# Substitutions in a minibinder against a DUF4157 domain-containing protein

A tyrosine sits on a loop of the target, a DUF4157 domain-containing protein, between two lysines, offering both an aromatic face and a hydroxyl. The starting design, a 78-residue minibinder, sets its sheet against this loop and the neighboring surface. All structures and binding outcomes here are computed, not measured.

Target: MIFISKYLVPNGYLGITIFPFVFLKYKGLREDTVLINHENIHLKQQLEMLIIPFYLFYGIEFLIRLFQYENSYLAYRNISFEREAFFNESNLNYIKRRKFWSFLKYLRQYDF

Starting design: QSKFKKFVEDPEVLAEFFSKQGIREYRAFRDEDGNFWIKFRYRGNEVAVGLNEDGEVVEMDEEAKEFYDKMEEFAEEQ

The predicted pose of the binder on its target:
């Protein structure tokens, strides 16, 4: 379920996912299918992790990456959940074929 | 009509602008109201700029204000 809110979406982001909802910063972003797919991947991640454990894992991983990269944006982009979402967001069929726990494949540092 | 109308009407102008800015990853799309949207990453932020059919700004992230000024400069050179 998608809602529009400039206030719930943090600065520097255009959408966030808080299960079962997706919040978009602007109404026009409803037509950005890549963004919508990205957030829908997060819905799957949050559901399979039983919601609250997702946020705990996400926060711990963010701190680990923040220490590793010493840069908040790099830390964000290298969280396993975000790696999965960014890598697959342009594939609009990804969710249909996504297996449970697919984010686990993204826990390792990419070797580029 | 706004100086940004070229950005809405001509994909080559938009591509040239982003190439000059060194931004390789951007997406452009239209919404159901006919507004033209440009989504990109700027200085670590995901930002969007919405333009109407006449090239007037209908939405702009504050994080993209400096980029908007660069858009103005580029448009004045065209």
């Amino acid at each position: 379920m998608i809602f529009i809110s400039k206030y719930l979406v943090p600065n520097g982001y255009l959408g966030i996912t808080i299960f079962p909802f997706v919040f978009l910063k602007y109404k026009g972003l409803r037509e950005d299918t890549v963004l919508i797919n990205h957030e829908n991947i997060h819905l799957k991640q949050q559901l399979e992790m039983l919601i609250i454990p997702f946020y705990l894992f996400y926060g711990i991983e963010f701190l680990i990456r923040l220490f590793q990269y010493e840069n908040s944006y790099l830390a964000y982009r290298n969280i396993s959940f975000e790696r999965e979402a960014f890598f697959n967001e342009s594939n609009l069929n990804y969710i249909k074929r996504r297996k449970f726990w697919s984010f686990l494949k993204y826990l390792r540092q990419y070797d580029f | 009509q706004s100086k940004f109308k070229k950005f809405v009407e001509d994909p080559e102008v938009l591509a040239e602008f982003f190439s000059k800015q060194g931004i390789r990853e951007y997406r452009a799309f239209r919404d159901e109201d006919g507004n033209f949207w440009i989504k990109f990453r700027y200085r670590g932020n995901e930002v969007a700029v919405g333009l109407n059919e006449d090239g007037e700004v209908v939405e702009m992230d504050e994080e993209a204000k400096e980029f908007y000024d660069k858009m103005e400069e580029f448009a004045e050179e065209q």

Each trial alters the binder and is compared with the current lead, initially the starting design.

## Trial 1

In the W37->T variant, predicted recognition of the target is far poorer than in the current lead. On binder strand 2, W37 lies against target Y26 and G28; with threonine, no reliable complex emerges. Glycine leaves room for a broad ring, and a small polar side chain probably cannot fill that space.

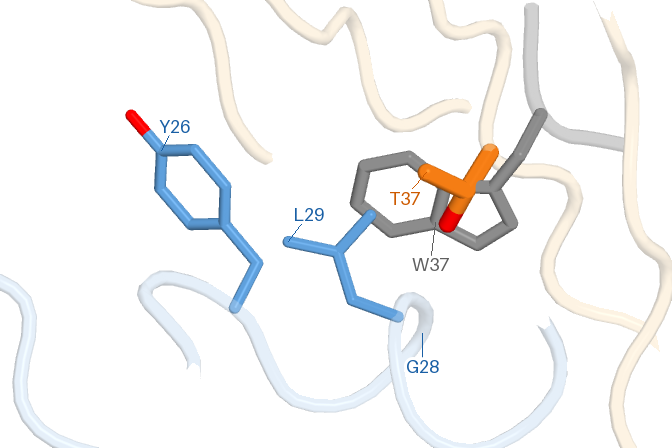
W37->T near target Y26, G28 and L29, with the old side chain gray, the new one orange and target residues blue. These views use one predicted model apiece and draw its polar contacts as dashes; some don't hold up in repeat predictions, and the text doesn't count them.

## Trial 2

With K39->Q, A48->N and E59->T, modelled affinity is much lower than the current lead's, and the binder's placement becomes uncertain. In the lead, K39 on strand 2 pairs with target D32, E59 on strand 4 pairs with target K6, and A48 on strand 3 nestles against target L14 and Y26. Removing those charges or crowding a greasy spot with an amide could each be costly.

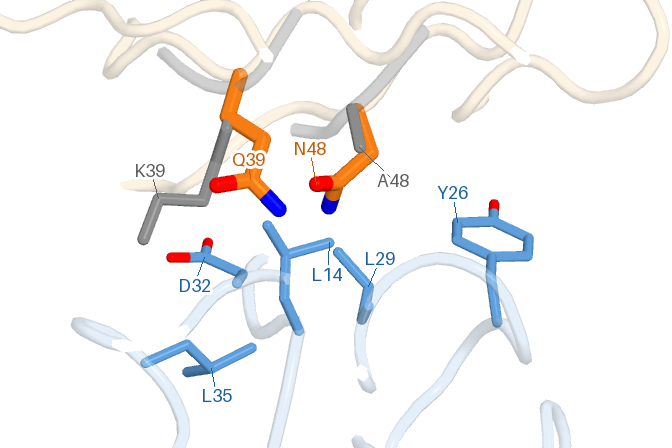
K39->Q and A48->N, laid onto the earlier design's pose, with target L14, Y26, L29, D32 and L35.

## Trial 3

For E59->H against the current lead, the prediction reads: worse. Histidine still rests on target Y26 but loses the salt bridge to target K6, and binder E63 slips away from target N11. Position 59 seems to need negative charge as well as contact.

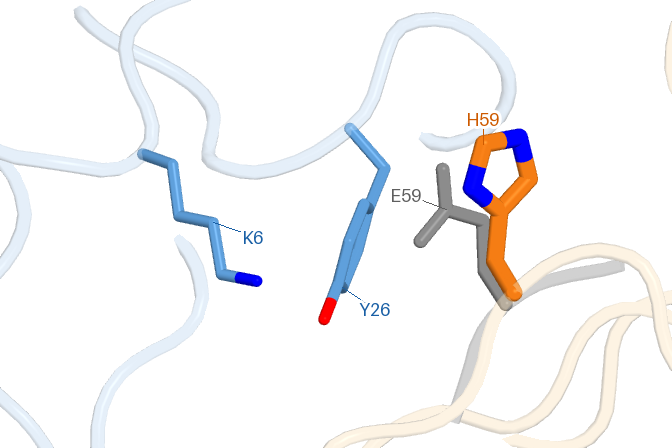
E59->H beside target K6 and Y26.

## Trial 4

If you make E32->R, D61->I and E63->S, predicted binding drops sharply, leaving no trustworthy pose. In the lead, the binder's loop residue D61 forms a salt bridge with target K25 and a hydrogen bond with target Y26, and an isoleucine side chain can do neither. That is a plausible cause, though binder E32, near target E31, and binder E63, on target N11, change too.

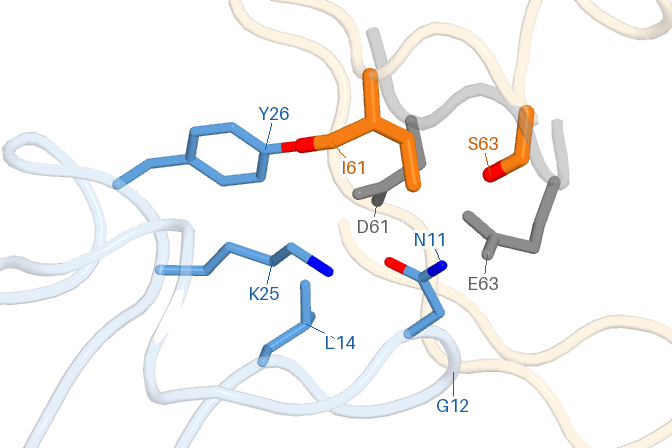
D61->I and E63->S with target N11, G12, L14, K25 and Y26.

## Trial 5

When W37->F, E46->N and D61->P are introduced, predicted binding is greatly weakened and the docking is unresolved. The variant shrinks the ring against target Y26 and removes the acid facing target K25. It also alters strand 3, where binder E46 touches target L14 and bonds backbone to backbone with target G12. No single culprit can be assigned.

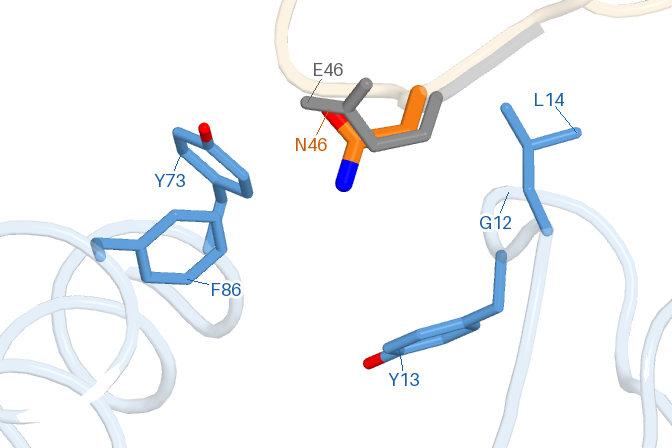
E46->N among target G12, Y13, L14, Y73 and F86.

## Trial 6

In the F29->L, W37->L variant, computed recognition is poorer than in the current lead. On strand 1, the first leucine keeps phenylalanine's contacts with target L29, E31 and D32. The second keeps target Y26 and G28 and adds target L29, while binder D31 loses touch with target G28. The partners are largely the same, so flat aromatic rings may simply fit this surface better.

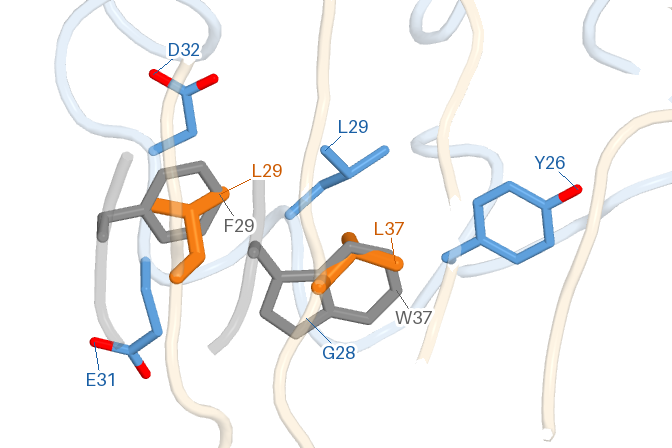
F29->L and W37->L with target Y26, G28, L29, E31 and D32.

## Trial 7

The E32->S variant's expected affinity is about the same as the current lead's. Binder E32 sits in a loop close to the like-charged target E31, which serine only grazes. Relieving this apparent repulsion is evidently not enough for a gain.

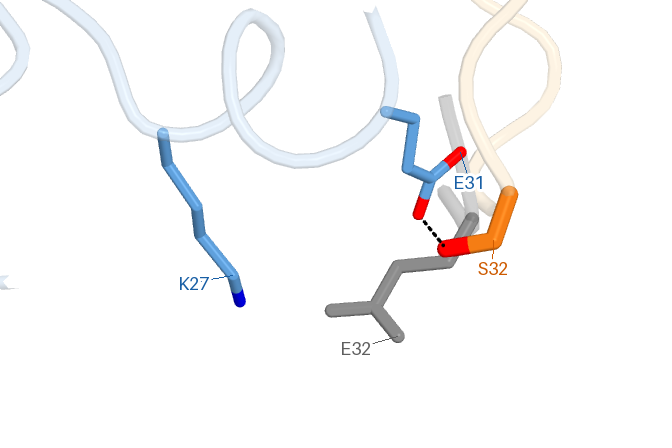
E32->S near target K27 and E31.

## Trial 8

For D31->N, M60->T and D61->E, the computed verdict is roughly equivalent to the current lead. Binder N31 hydrogen-bonds to the backbone of target G28, position 60 stays marginal, and E61 preserves aspartate's links to target K25 and Y26. Elsewhere, binder E25 gains a salt bridge with target R77 while binder D33 loses one with target K27. Either acid appears workable at 61.

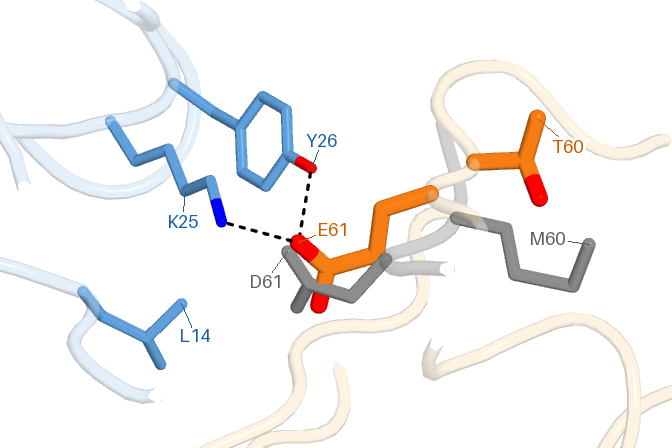
D61->E and M60->T with target L14, K25 and Y26.

## Trial 9

If you make D31->R and G44->L, modelled binding falls steeply, with no dependable arrangement of the chains. In the lead, D31 on strand 1 lies against target G28 and E31, and the binder's loop residue G44 just brushes target Y73. Arginine may be too bulky, or the loop may need glycine's flexibility.

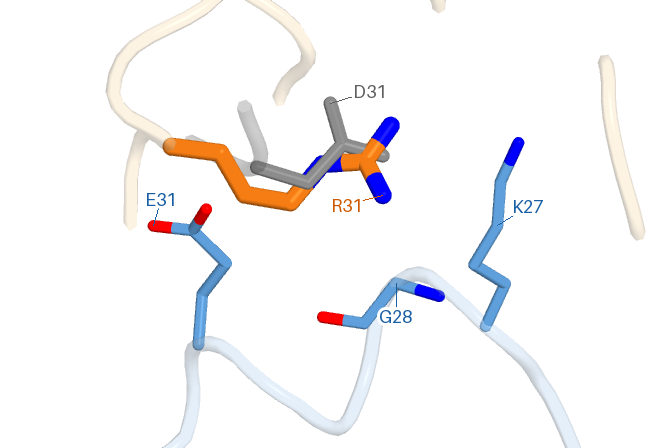
D31->R near target K27, G28 and E31.

## Trial 10

When F29->Y is introduced, predicted binding is weakened. The tyrosine hydrogen-bonds to the backbone of target G28 and still meets target E31 and D32, but gives up target L29. The new polar bond apparently fails to repay the lost hydrophobic contact.

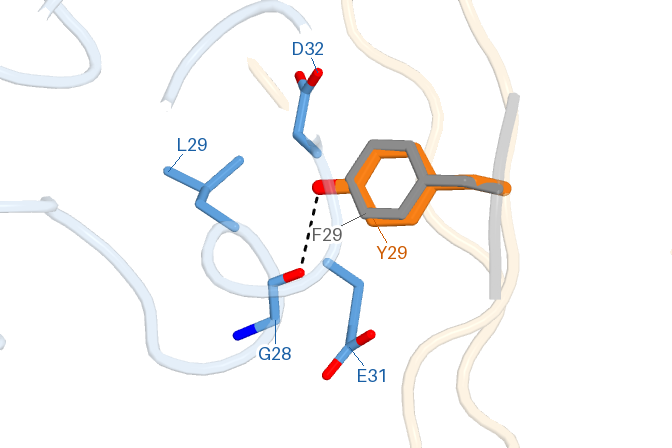
F29->Y with target G28, L29, E31 and D32.

## Trial 11

In the R27->I, E59->D, D61->E variant, predicted recognition is far poorer, and no convincing complex forms. In the lead, R27 on strand 1 pairs with target D32 and leans on target V34. Both acid swaps conserve charge, and D61->E is tolerated in trial 8, so suspicion falls on losing the arginine, though this is not tested alone.

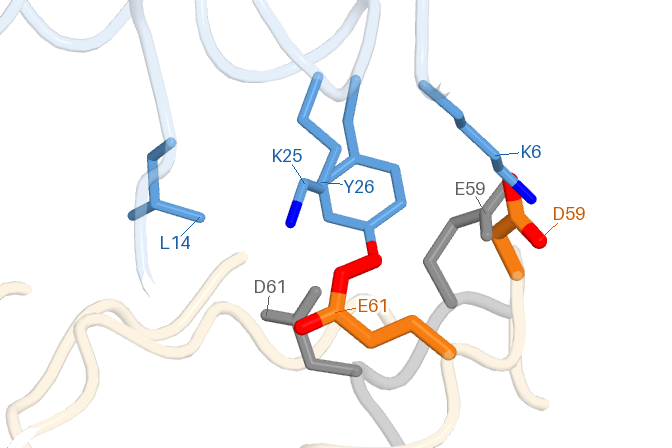
D61->E and E59->D with target K6, L14, K25 and Y26.

## Trial 12

With E32->K and E46->Y, modelled affinity is higher than the current lead's. Binder Y46 retains the backbone bond to target G12 and the contact with target L14. Its ring now also reaches target Y73 and F86, and it hydrogen-bonds to target Y73 and R77, which suits a patch mixing aromatic and polar groups.

Binder K32 rests against target E31 without the former charge conflict. Binder E25 gains a salt bridge to target R77, while D33 loses its own to target K27. The tyrosine looks like the larger contributor, but is not isolated. Both substitutions carry forward.

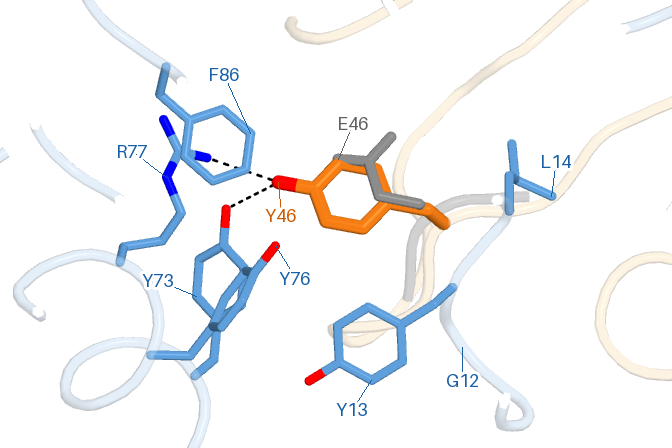
E46->Y among target G12, Y13, L14, Y73, Y76, R77 and F86.

## Trial 13

For K39->R, V47->L and E59->D against the current lead, the prediction reads: better. Binder R39 keeps target L14 and the salt bridge to target D32, and now lies snugly against that aspartate. D59 holds target K6 and Y26 as before, L47 on strand 3 only skims target L14, and binder D61 adds a backbone hydrogen bond to target Y26. The same charge pairs may now sit more closely. All three substitutions enter the lead.

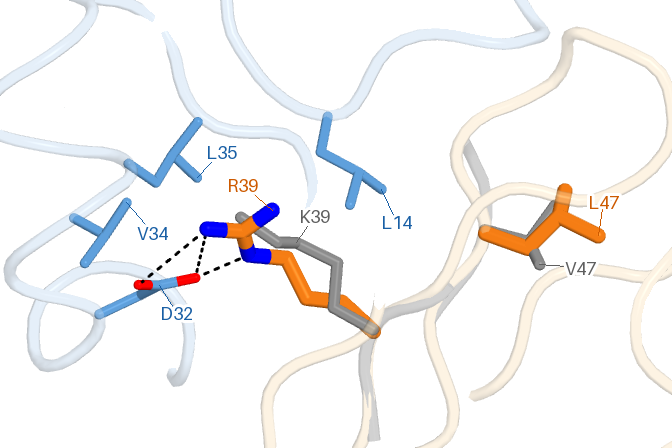
K39->R and V47->L with target L14, D32, V34 and L35.

## Trial 14

If you make D31->S and R41->T, predicted binding stays about level. Binder S31 keeps target G28 but leaves target E31. On strand 2, T41 loses arginine's hydrogen bond to target Y73 but also its repulsive closeness to target R77. Binder Y46 trades its bond to target Y73 for contact with target G12, Y13 and Y76. Gains and losses may cancel, and the lead stands.

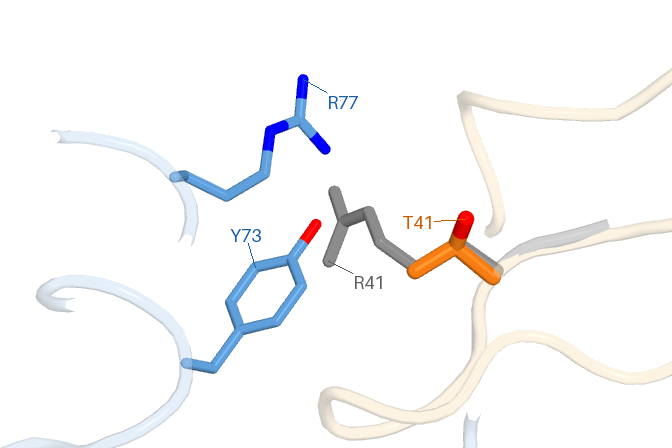
R41->T beside target Y73 and R77.

## Trial 15

When E25->R, N45->K and Y46->F are introduced, computed binding is weakened. On strand 1, R25 turns a salt bridge with target R77 into a meeting of like charges. Binder K45 touches target G12 as asparagine does. Binder F46 adds contact with target Y13 and Y76, but has no hydroxyl for target Y73 and R77. Losing the polar partners of target R77 is a likely explanation, and the variant is dropped.

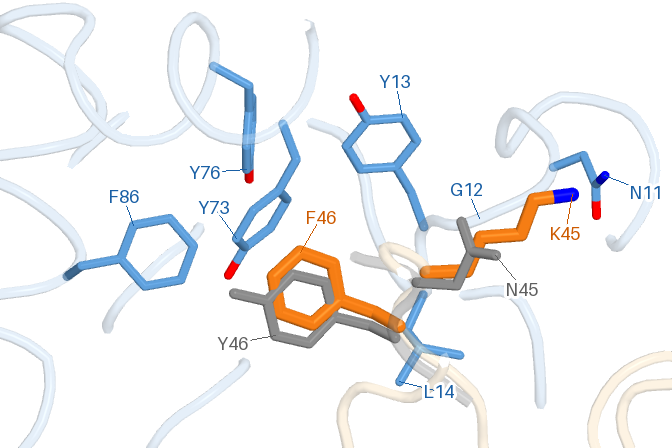
Y46->F and N45->K with target N11, G12, Y13, L14, Y73, Y76 and F86.

## Trial 16

In the F4->A variant, predicted recognition is improved over the current lead. Neither residue, on binder helix 1, makes a lasting contact with the target. Binder M60 gains a backbone hydrogen bond to target Y26, perhaps through a small shift in the fold, but the contacts do not show why. The substitution is kept.

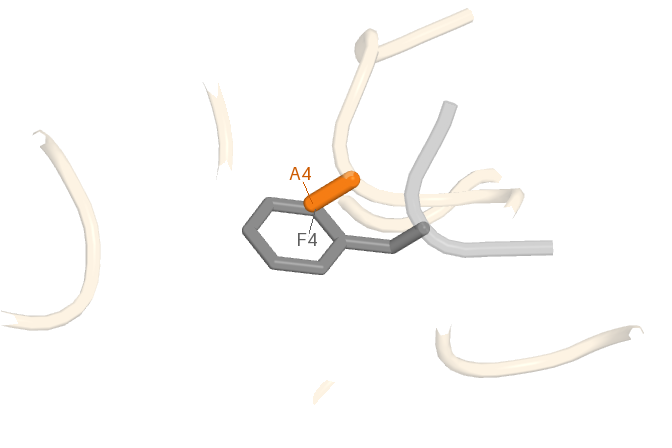
F4->A, with no target residue near enough to draw.

## The resulting design

The best design overall is that of trial 16, carrying F4->A, E32->K, K39->R, E46->Y, V47->L and E59->D. It is predicted to bind far better than the starting design, with a confidently modelled interface.

Final sequence: QSKAKKFVEDPEVLAEFFSKQGIREYRAFRDKDGNFWIRFRYRGNYLAVGLNEDGEVVDMDEEAKEFYDKMEEFAEEQ

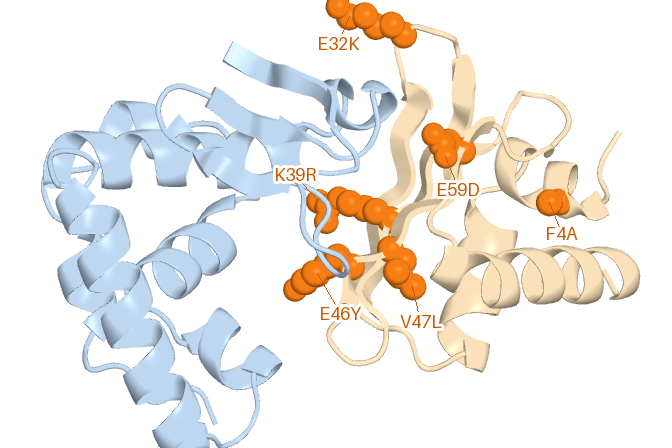
The final complex, with the target pale blue, the binder pale orange and side chains that differ from the start as orange spheres.

## What this target wants

The predictions favor enclosing target Y26 and its neighbors with tryptophan at binder position 37, phenylalanine at 29 and the small alanine at 48. Around this core they favor matched charges: acids at 59 and 61 for target K6 and K25, arginines at 27 and 39 for target D32, and glutamate at 25 for target R77. At 46 they favor tyrosine, whose backbone pairs with target G12 while its side chain engages target L14, Y73, R77 and F86. Several of these preferences rest on combined substitutions.

Binder positions 32 and 41 appear more forgiving, and 31 accepts small polar residues. The predictions argue against shrinking W37, adding a hydroxyl to F29 or removing the charge at 59 and, less directly, against breaking the charge pairs with target K25 and D32 or putting a positive charge at 25.